Q: The target is bacterial flavodoxin: MTGIFFGSTTGTTESVANQIAQELGISSTDIHNVSETPVEATDKYDCLLLGSSTWGCGELQDDWYDFIKSLKSQNLNGKKVGIFGCGDSESYPDTFCDAVGLIYDELSENGCNFIGSFEPKDYTVTDSLICKNGKFVGLAIDDCNESSQKVSERIHEWCNLIKKEIE

The starting minibinder is: MKEIVLAEMYIEVEGRTKKLILYLEKYGENEKGPLYEVKVATNPKRPKRALEFVVENGKPVLLKFDQDLKKELAEEIIELFKEIGAF

A: All structures and outcomes here are computed predictions, with no measurements behind them.

Q: In the model, does Asp68Gln tighten or loosen the complex?

A: It loosens the modelled complex. Binder loop residue Asp68 hydrogen-bonds to target Ser8, Thr10 and Thr13, and to the backbone from Thr9 through Thr13. Glutamine loses most of this network and reaches toward target Thr54 and Cys86 as the pose shifts. This cradle of hydroxyls and amides probably prefers a compact, negative side chain.

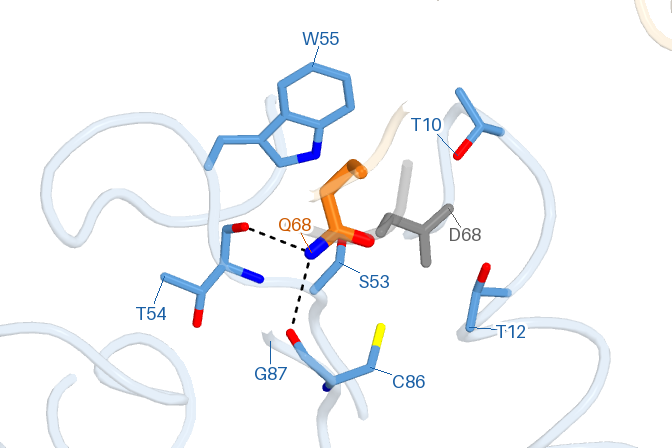
Asp68Gln, with the old side chain gray, the new one orange, and target residues including Thr10, Thr54 and Cys86 blue. Each close-up shows one of several predicted models, with close polar atoms joined by dashes; only those that persist from model to model count as bonds in the text.

Q: Does the Asp66Val variant bind less well than the parent sequence?

A: Yes, it is predicted to bind less well. In the same binder loop, valine still rests against target Thr9 and Trp55 but cannot make aspartate's hydrogen bonds to Thr9 and Ser53. Packing alone seems insufficient here.

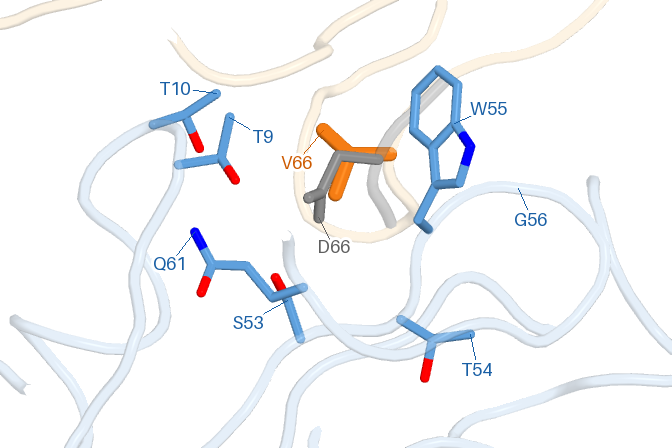
Asp66Val beside target Thr9, Ser53 and Trp55.

Q: Is Asp68Phe an improvement?

A: No, it is a large predicted setback. The model finds no reliable placement for the binder, so the new contacts are unknown. A bulky ring presumably cannot replace aspartate's hydrogen bonds.

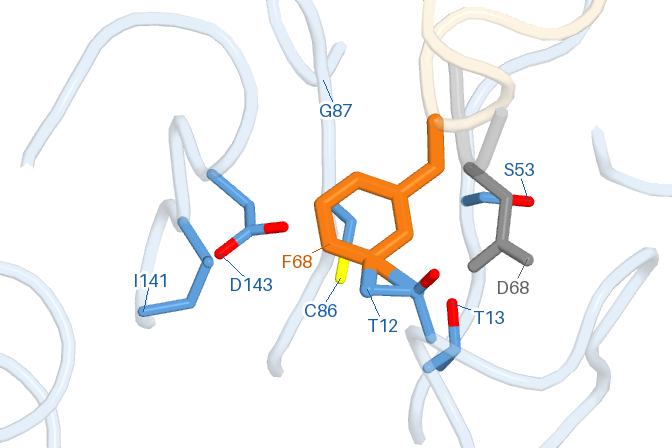
Asp68Phe with target Thr12, Thr13 and Ser53.

Q: Could Lys48Ala weaken the interaction?

A: Unlikely; it is predicted to strengthen it, and the swap joins the parent sequence. On binder strand 4, lysine touches target Thr9 and Asp62 and forms a salt bridge with Asp63. Alanine keeps only the Asp62 contact, while binder Arg46 gains a salt bridge to target Asp66. A small side chain may let its neighbours settle better.

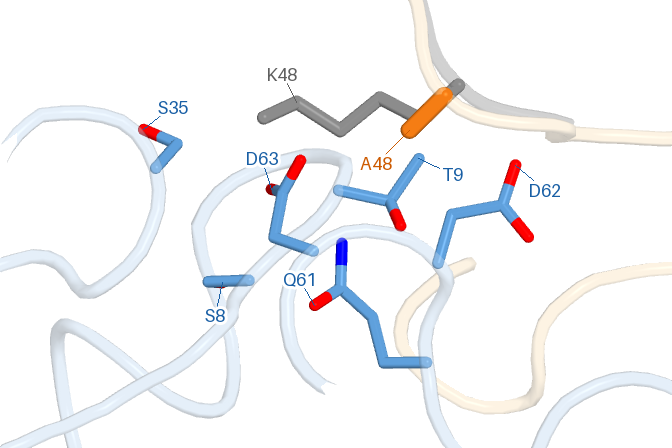
Lys48Ala near target Thr9, Asp62 and Asp63.

Q: Does Leu69Gln make a weaker or stronger partner?

A: Neither, by prediction, so leucine stays. This binder loop position loses contact with target Thr9 but still lies against Thr10, which appears sufficient in this sequence.

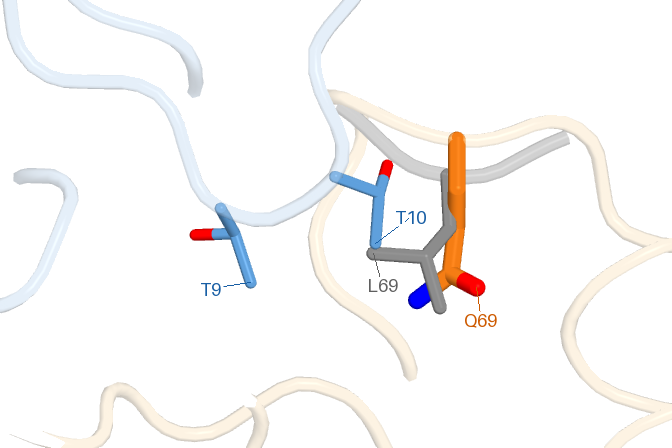
Leu69Gln beside target Thr9 and Thr10.

Q: Would Ala48Lys with Phe65Lys hurt how the binder sticks?

A: No real effect is predicted, and the pair is not kept. Lys48 regains its bridge to target Asp63, while binder Arg46 loses its own. On strand 5, Lys65 preserves phenylalanine's backbone hydrogen bonds to target Gly56 and Tyr92, and trades contact with Ser91 for a salt bridge to Asp88. Since Ala48Lys undoes a gain, Lys65 may be compensating.

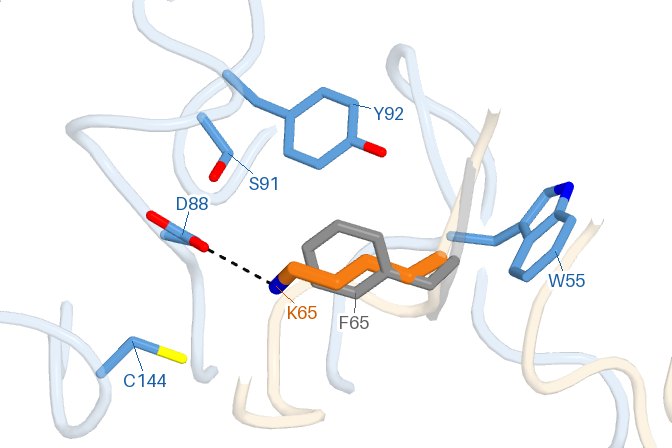
Phe65Lys near target Asp88, Ser91 and Tyr92.

Q: Do Glu14Asn and Phe65Lys together tighten or loosen the complex?

A: They tighten the modelled complex, and both carry forward. Binder loop residue Glu14 hydrogen-bonds to target Ser15 and Asn18, whereas asparagine only grazes Ser15 and Gln19. Lys65 again pairs with target Asp88, and binder Lys18 and Leu20 gain contact with target Thr10. The charge pairing plausibly helps, but this step does not separate the swaps.

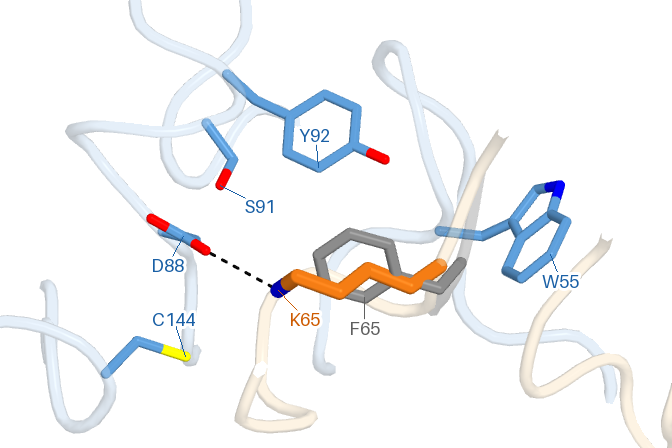
Phe65Lys with target Trp55, Asp88 and Tyr92.

Q: Does the Pro47Lys variant bind less well than the parent sequence?

A: No, it is predicted to bind better and becomes the parent sequence. Either residue at this strand 4 position only brushes target Asp62, so the benefit looks indirect. Binder Thr42 shifts its packing from target Thr9 to Asp63, while binder Asn43 and Arg46 gain contacts with target Ser35. Removing proline may free the backbone, and a positive charge may suit the acidic surroundings.

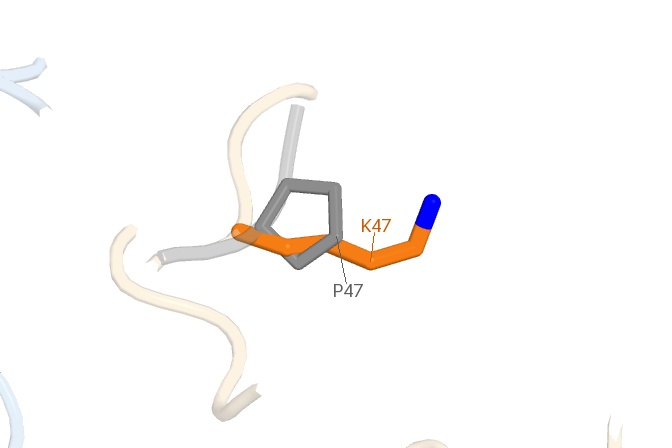
Pro47Lys, with no target residue close enough to draw.

Q: Is Val13Ala an improvement?

A: No, predicted binding falls, so valine stays. On binder strand 1, it lightly touches target Thr10, Gly11, Thr12 and Ser15. Alanine reaches only Ser15, and binder Lys18 loses contact with target Thr10. Valine's bulk may support this edge of the interface.

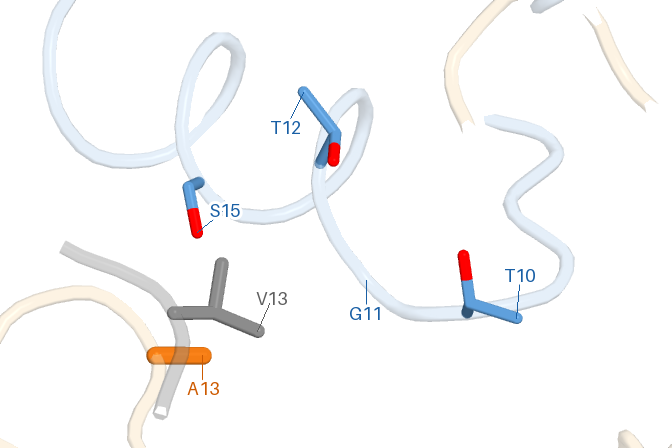
Val13Ala near target Thr10, Gly11, Thr12 and Ser15.

Q: Could Arg46Lys weaken the interaction?

A: Unlikely; predicted binding stays similar, and arginine remains. Lysine on binder strand 4 keeps the packing and hydrogen bond with target Ser35 but drops the salt bridge to target Asp66, suggesting that bridge is dispensable here.

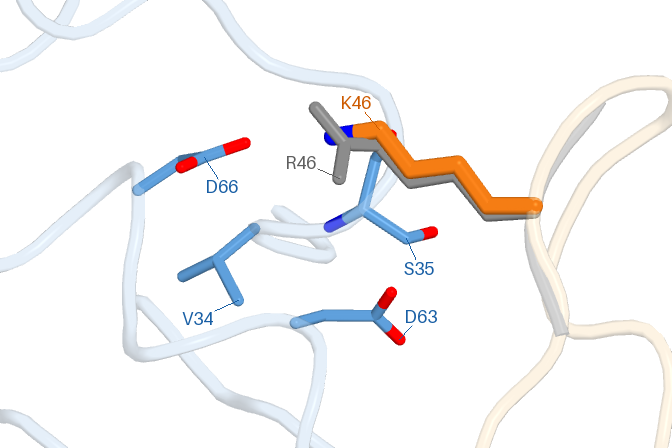
Arg46Lys beside target Ser35 and Asp66.

Q: Does Ala48Lys alone make a weaker or stronger partner?

A: A much weaker one in the model, so alanine stays. Both residues touch target Thr9 and Asp62, and lysine adds bonds to Asp63 and the Ser8 backbone. However, binder Thr42 loses its hold on target Ser35 and Asp63. Lysine may compete with its neighbours, which would also fit the earlier gain from removing it.

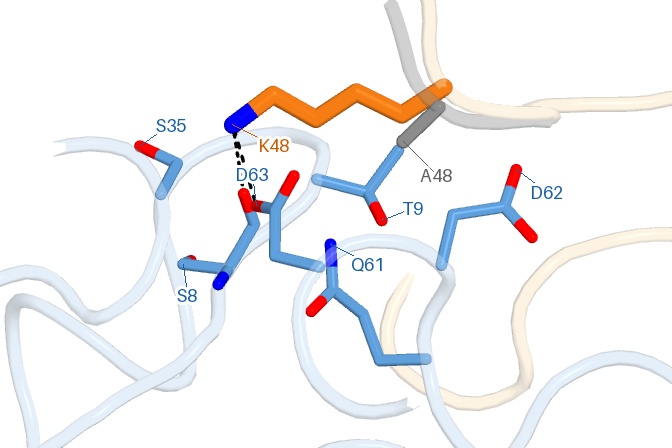
Ala48Lys with target Ser8, Ser35, Asp62 and Asp63.

Q: Would Leu69Gln hurt binding in the current parent sequence?

A: Yes, it is predicted to hurt badly and is dropped. Leucine rests on target Thr10, while the glutamine variant has no dependable bound arrangement. The contacts do not explain why this swap was neutral before; its effect apparently depends on the surrounding sequence.

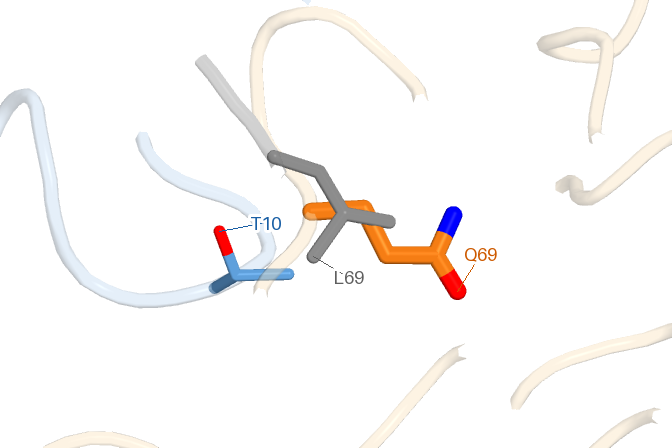
Leu69Gln beside target Thr10.

Q: Do Ala48His and Arg49Lys together tighten or loosen the complex?

A: They loosen the modelled complex greatly, and neither is kept. His48 trades contact with target Asp62 for a hydrogen bond to Asp63. Next along the strand, Lys49 still touches target Trp55 but lacks arginine's salt bridges to Glu59 and Asp62. Binder Lys18 and Leu20 also lose packing. Added bulk, lost bridges or both could be responsible.

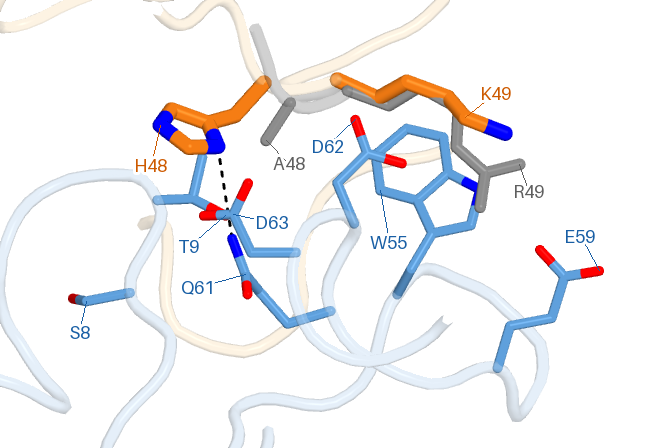
Ala48His and Arg49Lys near target Trp55, Glu59, Asp62 and Asp63.

Q: Does the Gln67Leu variant bind less well than the parent sequence?

A: Yes, less well by prediction, so glutamine stays in this binder loop. Leucine retains the backbone bond to target Thr54 and similar packing, but loses hydrogen bonds to Gly56, Asp88 and Thr95. The site seems to need a polar tip to meet the target's backbone.

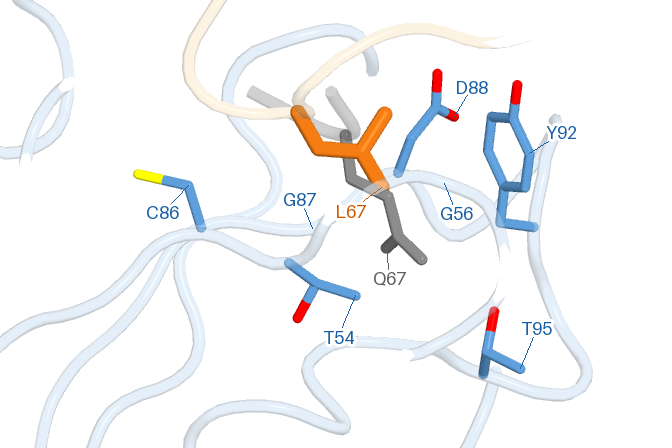
Gln67Leu among target Thr54, Gly56, Asp88 and Thr95.

Q: Is Leu69Met an improvement?

A: No, it is predicted to be on par, and leucine stays. Methionine only skims target Thr10, but binder Leu73 picks up that contact, perhaps compensating. Binder Lys70 also loses its salt bridge to target Asp143, with no evident net cost.

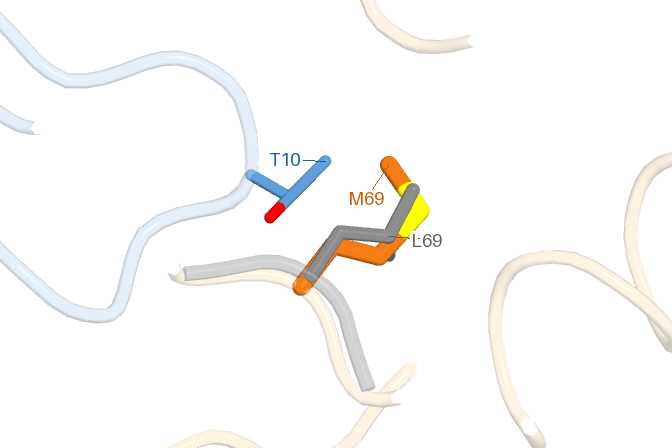
Leu69Met beside target Thr10.

Q: Could Val40Asp with Val54Ile weaken the interaction?

A: Yes, the pair is predicted to weaken it and is not kept. Binder position 40, on strand 3, touches target Thr9 either way, and position 54, on strand 4, makes no lasting target contact. Binder Lys18 loses packing against target Thr10 and Gly11, and binder Thr42 loses its bond to target Ser35. Either the new charge or altered internal packing might be the cause.

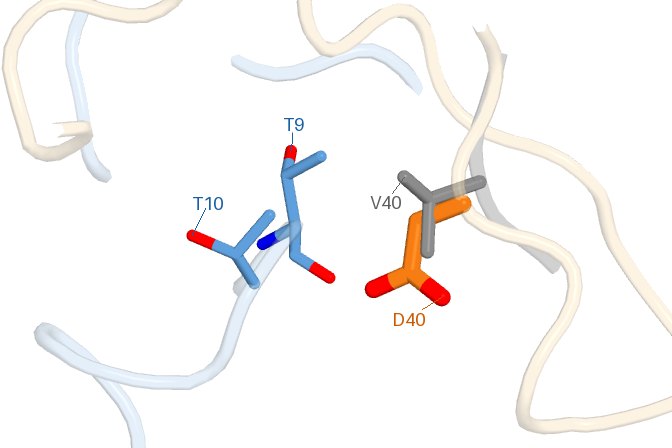
Val40Asp near target Thr9 and Thr10.

Q: Which design comes out best overall?

A: The one carrying Glu14Asn, Pro47Lys, Lys48Ala and Phe65Lys. It is predicted to bind far better than the start, with a confidently modelled interface.

Its sequence is: MKEIVLAEMYIEVNGRTKKLILYLEKYGENEKGPLYEVKVATNPKRKARALEFVVENGKPVLLKKDQDLKKELAEEIIELFKEIGAF

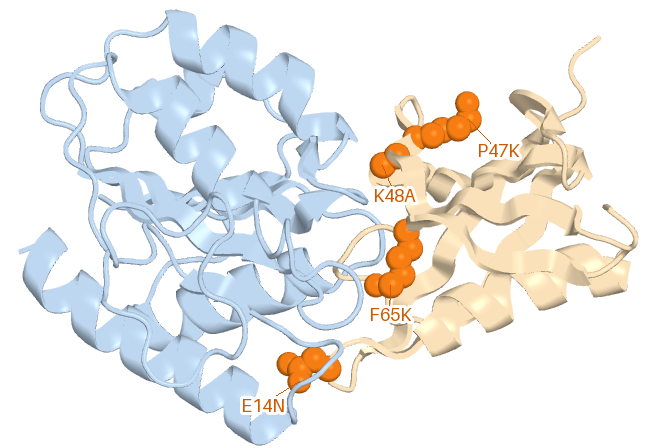
The final complex, with the target pale blue, the binder pale orange, and side chains that differ from the start as orange spheres.

Q: What does this target want from a binder?

A: The predictions favor a polar binder loop at the centre: Asp66 bonding to target Thr9 and Ser53, Gln67 reaching the target backbone at Gly56, Asp88 and Thr95, and Asp68 nestled by target Thr12 and Thr13. Around it, positive side chains meet acidic patches, with binder Arg49 at target Glu59 and Asp62, and binder Lys65 at target Asp88.

Elsewhere on the binder, they favor a small alanine at 48, lysine over proline at 47, valine over alanine at 13, and leucine or methionine at 69. Position 46 accepts arginine or lysine. They disfavor hydrophobic replacements at 66 through 68, glutamine at 68 and, in the final sequence, glutamine at 69. They also argue against lysine at 48, whose salt bridge appears to come at its neighbours' expense.